A binder for this site has to satisfy two kinds of chemistry at once: an oily strip that wants to be covered, and a rim of polar and acidic groups that wants hydrogen bonds or positive charge. The target is an acyl carrier protein from Acidobacteriota, and the binder is an antibody Fv, made of a heavy chain (VH) and a light chain (VL). All structures and binding effects here are computed predictions; none has been measured.

Target sequence: MPPSILDQVRLIASDVFAYQADRIDTTSSPQTIESWDSVQHLNLVLALEDRFQVQLSPEDIERMQTIGDIANLLATKLKTISG

Starting design: VH: QVQLPESGPRLVKPSETLSLTCSVSGESISSRPKGYTWIRQHPGKGLEWIGNILSYGFADYSPSLKTRLTISIDTSKNQFYLRLNSATAADTAVYYCARDSFFRPGKKKYYRLIEVWGQGTTVTVSS VL: DIVMTQSPLSLPVTPGEPASISCRSSQSLLDSYGILLLDWYLQKPGQSPQLLIYLSSNRASGVPDRFSGSGSGTYFTLKISRVEAEDVGVYYCMQQFRVPLTFGQGTKVEIK

Predicted structure:
């Protein structure tokens, strides 16, 4: 069974932030993950674009406030591409 | 060429808010990836990083100033701002705005360059 | 916070001679990709700071090749192979390894 978008996002964020994946959930944010600073936010975007083969616009990046927001955004992007 | 003139009141009374504007010319703030940084220099002393904001609104703050500090950006005016509440004499300094670039050597992660600095503006906090 | 300690704090120099400035960090600045996250700045008299060296050993655009940087995890060196009069000012190291970004105290280089 392929991992869900959420599970993939959790693993990518775990790697970028050097943060345990089992402590990352849909409510996780820069307020709950201390290593999630501005440079690491850029690195998260880079890793997501590479893994999911998408391009994230400035508007998309601005809306990435929680891990849940990111998973939802990617789900929408992947439906549009596959459409 | 990118230029970053700082502006704002040069004299601030204690307990009031220190407010500065950095006007960005020669590039658009909406350009990516870019960051904007405030740094200050106390009289006769070295450099102190205050905080930064990326062009899409993500800000980092110095922990020692975080409770009093706001950095914000207005892409329509091509400006970014420093706001430091409850000013004290210890906030007297030359304030610099600066522009960060981000790059990926060998397609690795992003690293920062604080490449372009404004001229600096002196702010005195005094009765 | 990562503490950056520079030595010497004052460095009188004779034009044409070499100069060396060191910077020590309270923890390693080496990341998992083998990159040293230490930068050098020069503040000439009456001017704002300017970037000289980034990521330990890379010269910024327009910086003469008489400037070079090197280092290891916690110890970094800026060298000027032949000092010129225009090289006077205060030199700062800065770490970009983690927020808050922190500077050394500065090394004042002046003509003797």
């Amino acid at each position: 069974m392929p991992p869900s978008i959420l599970d993939q996002v959790r693993l990518i964020a775990s790697d970028v932030f050097a943060y345990q994946a089992d402590r990352i959930d849909t409510t996780s944010s820069p307020q709950t993950i201390e290593s999630w600073d501005s440079v690491q936010h850029l690195n998260l975007v880079l890793a997501l674009e590479d893994r999911f083969q998408v391009q994230l616009s400035p508007e998309d990046i601005e809306r990435m406030q929680t891990i849940g927001d990111i998973a939802n955004l990617l789900a929408t992007k992947l439906k549009t591409i596959s459409g | 060429q990118v230029q970053l003139p700082e502006s704002g009141p040069r004299l601030v009374k204690p307990s009031e808010t220190l407010s500065l504007t950095c006007s960005v010319s020669g590039e658009s703030i909406s350009s990516r990836p870019k960051g904007y940084t405030w740094i200050r220099q106390h009289p006769g002393k070295g450099l102190e990083w205050i905080g930064n904001i990326l062009s899409y609104g993500f800000a980092d703050y110095s922990p020692s100033l975080k409770t009093r500090l706001t950095i914000s950006i207005d892409t329509s005016k091509n400006q970014f701002y420093l706001r430091l509440n409850s000013a004290t004499a210890a906030d007297t300094a030359v304030y610099y705005c600066a522009r960060d670039s981000f790059f990926r050597p060998g397609k690795k992660k992003y690293y920062r360059l604080i490449e372009v600095w404004g001229q600096g503006t002196t702010v005195t906090v005094s009765s | 916070d990562i503490v950056m300690t520079q030595s010497p704090l004052s460095l009188p120099v004779t034009p044409g001679e070499p100069a060396s400035i060191s910077c020590r960090s309270s923890q390693s600045l080496l990341d998992s990709y083998g990159i040293l996250l230490l930068d050098w700045y020069l503040q000439k008299p009456g001017q704002s700071p300017q970037l000289l060296i980034y990521l330990s050993s890379n010269r910024a655009s327009g910086v003469p090749d008489r400037f070079s940087g090197s280092g290891s995890g916690t110890y970094f060196t800026l060298k000027i192979s032949r000092v010129e009069a225009e090289d006077v000012g205060v030199y700062y190291c800065m770490q970009q390894f983690r927020v808050p970004l922190t500077f050394g105290q500065g090394t004042k280089v002046e003509i003797k």

Residues are numbered sequentially along each chain shown, not by an antibody scheme. On the target, Val39, Leu42, Leu46 and Ile61 form the oily strip, with Ser38, His41 and Asn43 beside them and Asp15, Glu34, Asp37 and Glu49 supplying negative charge. Ser38 lies in the conserved motif where carrier proteins bear their phosphopantetheine arm. The starting design meets this surface mostly through VH, whose Leu54, Tyr56, Phe58, Phe102 and Tyr110 cover the oily parts while Asn52 and Asp60 bond to Ser38. Each trial below is compared with the current lead, which at first is this starting design.

In trial 1, what does the swap N52F do in VH? Asn52 sits in CDR-H2, where its side chain hydrogen-bonds to the target's Ser38.

Prediction: N52F is expected to be a weaker binder, so the starting design stays the current lead. VH Phe52 rests against Ser38 without bonding to it, although VH Arg112 picks up a hydrogen bond to the same serine. The likely reason is that an oily ring cannot replace the polar partner Ser38 had.

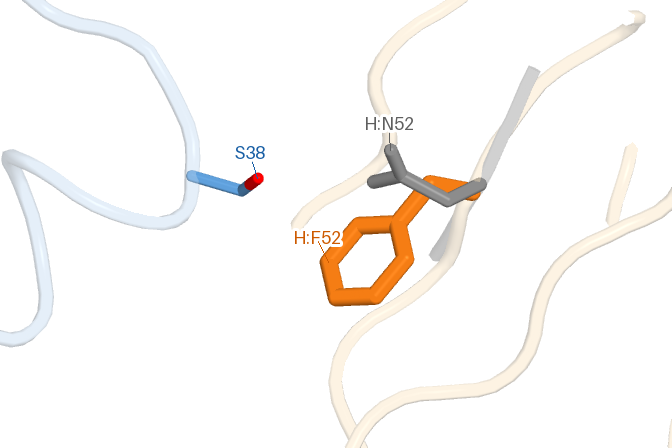
N52F in VH beside the target's Ser38, with the old side chain in gray, the new one in orange and the target in blue. In every panel, a dashed line is a polar contact in that particular model; the discussion ignores those that don't recur across predictions.

Trial 2 stays in CDR-H2: what follows from D60N in VH? Asp60 touches Ser38 and hydrogen-bonds to both its side chain and its backbone.

Prediction: the effect is negative, and the lead is unchanged. VH Asn60 keeps the bond to the backbone of Ser38 but loses the one to its side chain, and now leans on Asp37. VH Tyr110 also lets go of Asn43 and Leu46. Asparagine is nearly the same size as aspartate, so the lost negative charge probably matters, perhaps by weakening the hold on Ser38.

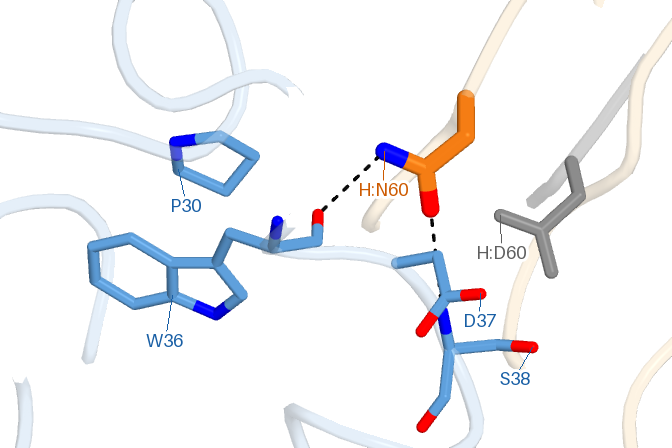
D60N in VH, drawn with the target's Pro30, Trp36, Asp37 and Ser38.

What if, in trial 3, the long charged side chain at VH 112 in CDR-H3 becomes aromatic, R112Y? Arg112 only grazes Ser38 and Val39 in the current lead.

Prediction: essentially no change, so the swap is not adopted. VH Tyr112 hydrogen-bonds to Asp37 and covers Val39, and VH Arg32 gains a bond to the backbone of Leu56. These contacts look like gains; giving up a positive charge near Asp37 may offset them.

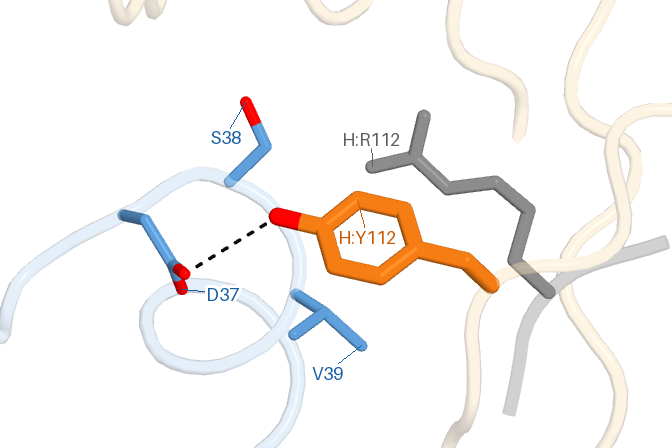
R112Y in VH, drawn with the target's Asp37, Ser38 and Val39.

Trial 4 joins two VH swaps, D60H + Y110N. How does the pair fare? Asp60 holds Ser38 as described, while Tyr110, in CDR-H3, covers Leu42, Asn43 and Leu46 and bonds to Asn43 through its own backbone.

Prediction: the pair is predicted to destabilize the complex strongly, and the lead stands. VH His60 leaves Ser38 for Glu34 and Asp37, bonding to the backbone of Glu34. VH Asn110 bonds to Asn43 through both backbone and side chain but no longer covers the two leucines. VH Arg112 forms a salt bridge with Asp37, evidently not enough to compensate. Losing the bonds to Ser38 is a plausible cause, but the trial cannot divide the blame.

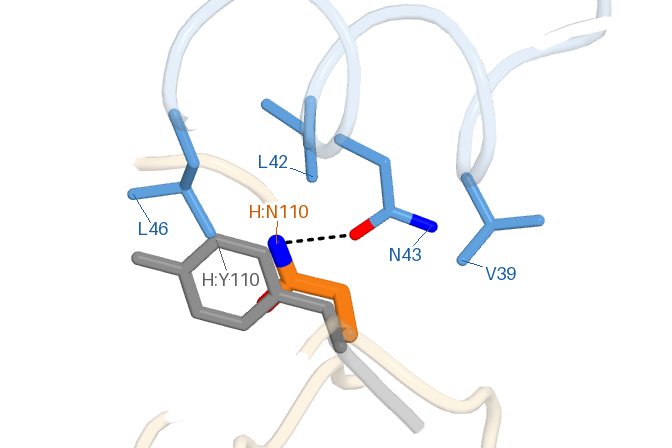
Y110N in VH, drawn with the target's Val39, Leu42, Asn43 and Leu46.

Does VH 110 need its aromatic ring at all? Trial 5 makes Y110T alone, removing the ring that lies over Leu42, Asn43 and Leu46.

Prediction: Y110T comes out level with the current lead, which is kept. VH Thr110 retains the backbone bond to Asn43 and adds one from its side chain. The contacts of VH Leu54 and Tyr56 with Leu42 disappear, while VH Arg112 settles on Val39. The added polar bond may make up for the lost oily cover.

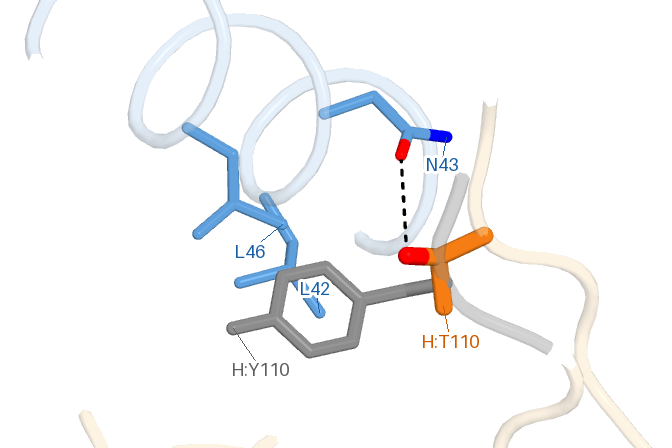
Y110T in VH, drawn with the target's Leu42, Asn43 and Leu46.

Trial 6 returns to VH 52 with N52Q. Does the same amide on a longer side chain serve as well as Asn52, which bonds to Ser38?

Prediction: N52Q underperforms in silico, and the lead remains. VH Gln52 still bonds to Ser38, and VH Arg112 adds its own bond there, yet VH Tyr110 loses Asn43. The hydrogen bond alone therefore does not account for the preference for asparagine; its smaller size may also count.

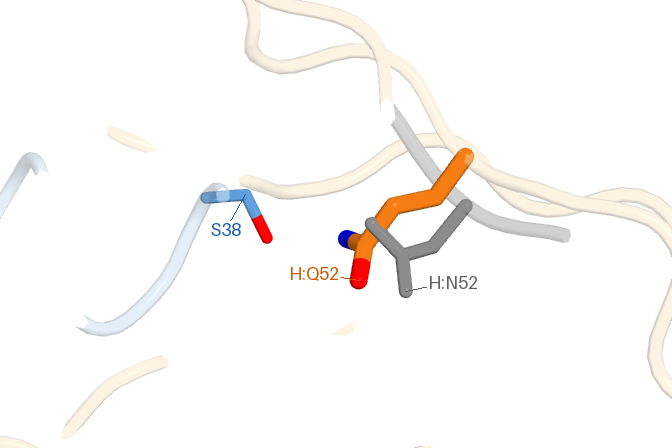
N52Q in VH, drawn with the target's Ser38.

Trial 7 combines Y56F + Y110E in VH. What happens when one tyrosine loses its hydroxyl and the other becomes an acid? Tyr56, in CDR-H2, lies against Leu42 and Ile61; Tyr110 covers Leu42, Asn43 and Leu46 and holds Asn43 by its backbone.

Prediction: the pair comes out ahead, and both swaps join the current lead. VH Phe56 keeps its two oily neighbors and adds His41. VH Glu110 still touches Leu42 and Leu46 and keeps the backbone bond, while VH Lys109 now bonds to Gln40 and touches Asn43. A purely oily ring suits the patch around VH 56, but the gain belongs to the pair.

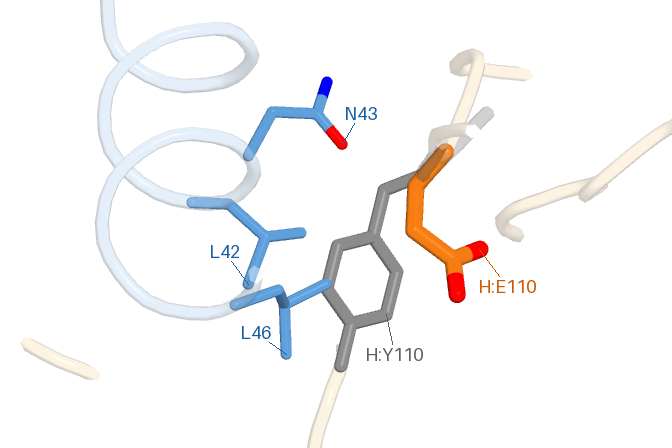
Y110E in VH, drawn with the target's Leu42, Asn43 and Leu46.

Trial 8 reaches both chains: F102T in VH + Y33L in VL. What does each residue contribute? VH Phe102, in CDR-H3, covers Val39 and Leu42; VL Tyr33, in CDR-L1, hydrogen-bonds to Asp15.

Prediction: a large negative effect, so neither swap is kept. VH Thr102 and VL Leu33 make no lasting contact with the target, and VH Lys109 loses Gln40. Threonine is small for an oily patch and leucine cannot hydrogen-bond to an acid, so both swaps could plausibly hurt.

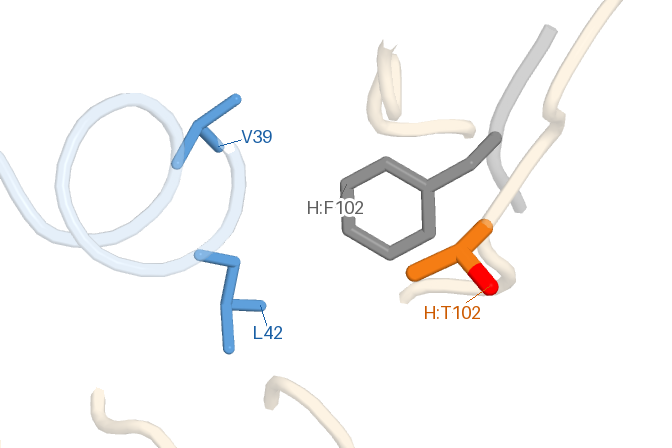
F102T in VH, drawn with the target's Val39 and Leu42.

In trial 9, how does the lead respond to R112N in VH + V99I in VL? Arg112 now lies on Val39, and VL Val99, in CDR-L3, touches Asp37.

Prediction: the double swap is far behind, and the lead is unchanged. Both new residues keep their predecessors' contacts. The losses lie elsewhere: VH Phe56 leaves Leu42, VH Phe102 leaves Val39, and VH Asp60 comes near the equally negative Asp37. Losing the positive charge of Arg112 might contribute, but the contacts do not show which swap is responsible.

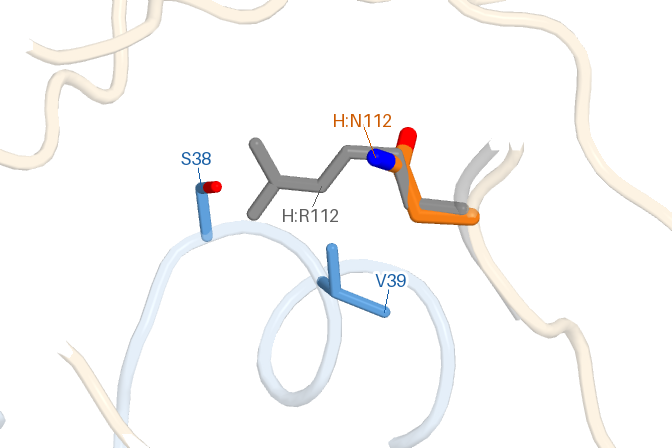
R112N in VH, drawn with the target's Ser38 and Val39.

Trial 10 places two tyrosines in VH, F58Y + K109Y. Do they improve on what is there? Phe58, in CDR-H2, covers Pro30, Asp37, Ser38 and His41; Lys109, in CDR-H3, bonds to Gln40 and touches Asn43.

Prediction: no real difference, so the lead is kept. VH Tyr58 bonds to the backbone of Trp36 but drops Pro30. VH Tyr109 bonds to Asp15 and also touches Val16 and Asn43, while VH Lys108 forms a salt bridge with Asp15. The new polar contacts may simply balance the loss of a positive charge at VH 109.

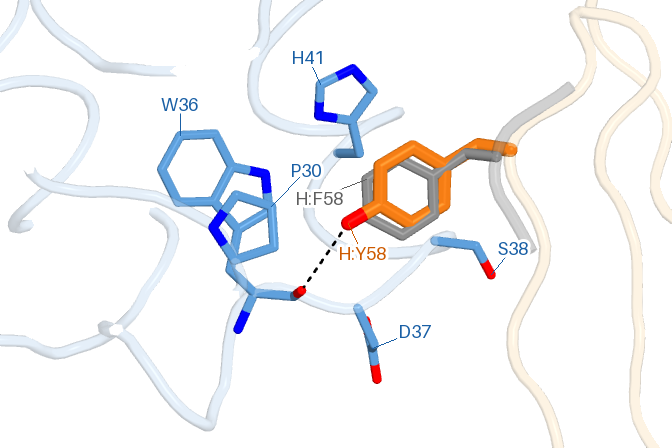
F58Y in VH, drawn with the target's Pro30, Trp36, Asp37, Ser38 and His41.

Trial 11 tests L54E + E110D in VH. Can the site take an acid at 54 and a shorter one at 110? Leu54, in CDR-H2, touches Ser38; Glu110 covers Leu42 and Leu46 and bonds to Asn43 by its backbone.

Prediction: the pair is expected to be a much weaker binder, and the lead stays. Neither new side chain is placed reliably in the model, so the contacts cannot explain the drop. One possibility is that a negative charge at VH 54 suits neither the oily strip nor the acidic rim.

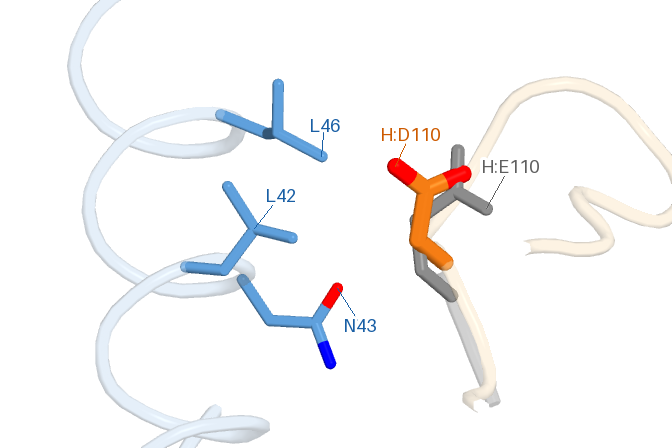
E110D in VH, drawn with the target's Leu42, Asn43 and Leu46.

What does a slightly larger polar residue do in CDR-L1? Trial 12 makes S32N in VL, where Ser32 hardly reaches Asp15.

Prediction: S32N outperforms the lead in silico and becomes part of it. VL Asn32 hydrogen-bonds to the backbone of Asp15, though VH Lys109 loses its bond to Gln40. The longer amide probably reaches a polar partner that serine misses.

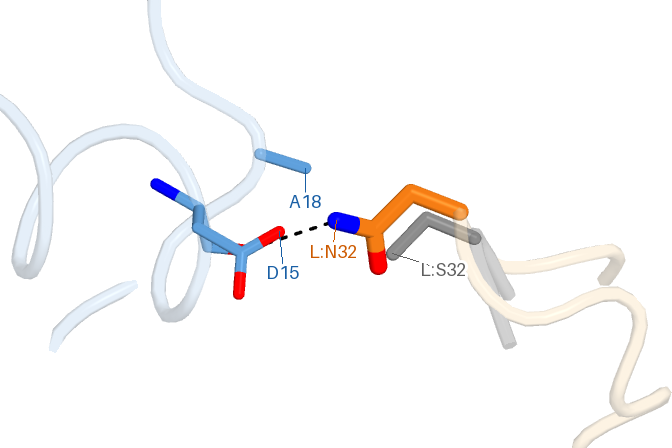
S32N in VL, drawn with the target's Asp15 and Ala18.

Trial 13 exchanges one positive side chain for another, R112K in VH. Does it matter which one lies on Val39?

Prediction: the two are about equal, so Arg112 is retained. VH Lys112 still covers Val39, though VH Phe102 no longer does. Similar length and the same charge probably explain the tie.

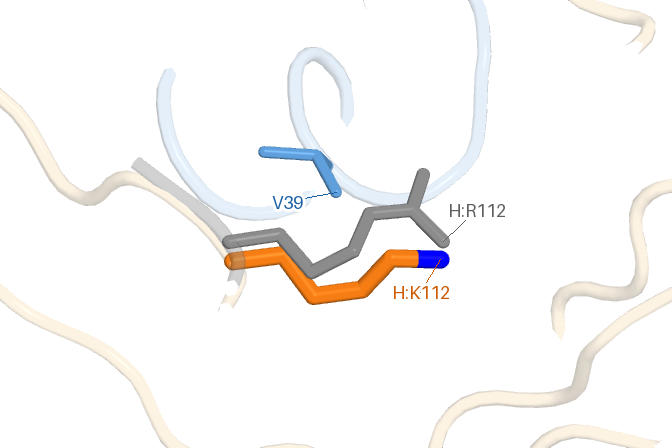
R112K in VH, drawn with the target's Val39.

Trial 14 makes N52L in VH. Can an oily side chain of moderate size take over from Asn52 and its bond to Ser38?

Prediction: N52L is predicted to destabilize the complex markedly, and the lead is unchanged. VH Leu52 scarcely meets Ser38. VH Arg112 gains a bond to Ser38 and a salt bridge with Asp37, but VL Asn32 and VL Tyr33 both lose their bonds to Asp15. A side chain that cannot hydrogen-bond again seems a poor match for Ser38.

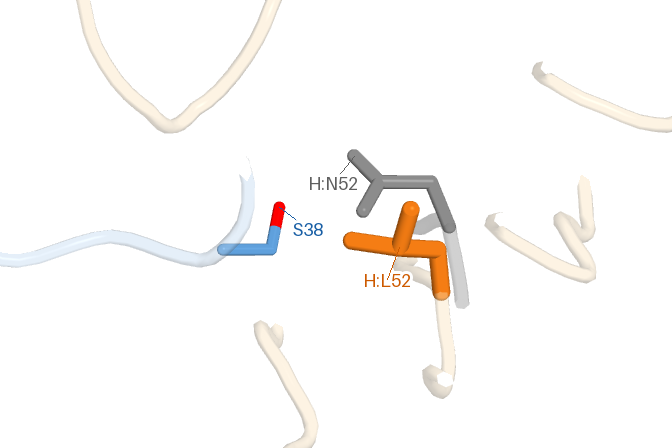
N52L in VH, drawn with the target's Ser38.

Trial 15 turns to CDR-H1 with P33L in VH. Pro33 sits against Leu42: does a longer oily side chain do better there?

Prediction: the effect is positive, and P33L enters the lead. VH Leu33 keeps the contact with Leu42, and VH Lys109 gains a bond to the backbone of Val16, while VH Glu110 moves off Leu42. Leucine's larger oily surface probably suits this neighbor.

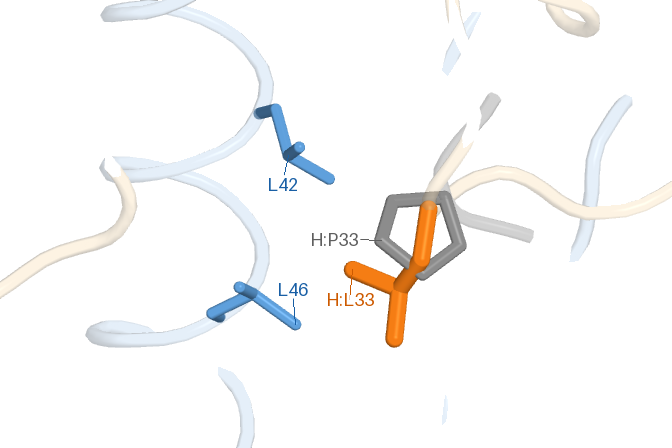
P33L in VH, drawn with the target's Leu42 and Leu46.

Which design is the overall best? It is the lead after trial 15, carrying P33L + Y56F + Y110E in VH and S32N in VL, and it is predicted to outperform the starting design by a wide margin.

Final design: VH: QVQLPESGPRLVKPSETLSLTCSVSGESISSRLKGYTWIRQHPGKGLEWIGNILSFGFADYSPSLKTRLTISIDTSKNQFYLRLNSATAADTAVYYCARDSFFRPGKKKEYRLIEVWGQGTTVTVSS VL: DIVMTQSPLSLPVTPGEPASISCRSSQSLLDNYGILLLDWYLQKPGQSPQLLIYLSSNRASGVPDRFSGSGSGTYFTLKISRVEAEDVGVYYCMQQFRVPLTFGQGTKVEIK

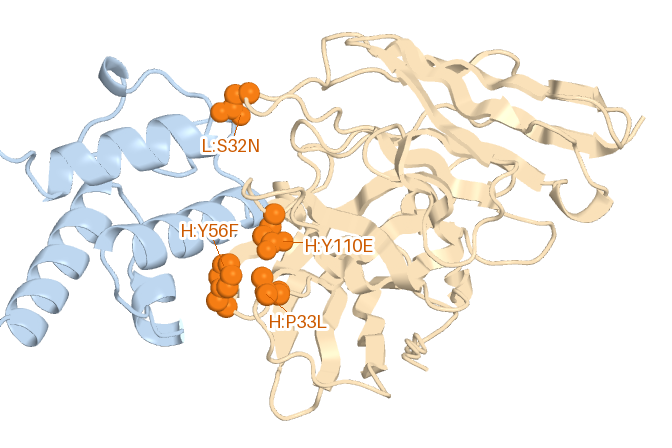
The whole final complex, with the target in pale blue, the binder in pale orange and the side chains that differ from the start as orange spheres.

What, then, does this target want from a binder? Around Ser38, the predictions favor a compact, polar asparagine at VH 52, since Phe, Gln and Leu all fare worse, and an aspartate at VH 60, where even asparagine falls behind. Over the oily strip they favor leucine at VH 33 and support oily residues at VH 54, 56, 58 and 102, though 54, 56, 58 and 102 were varied only in pairs. Near Asp15, they favor asparagine at VL 32, with VL Tyr33 as a likely partner.

Other positions are more forgiving. VH 112 accepts Arg, Lys or Tyr about equally, while Asn was tried only within a losing pair. VH 110 tolerates Thr in place of Tyr, and Glu arrived in a winning pair; Asn and Asp appeared only in losing ones. What the predictions advise against most clearly is an oily or longer side chain at VH 52 and the loss of the acid at VH 60. More tentatively, they caution against a small polar residue at VH 102 and an acid at VH 54.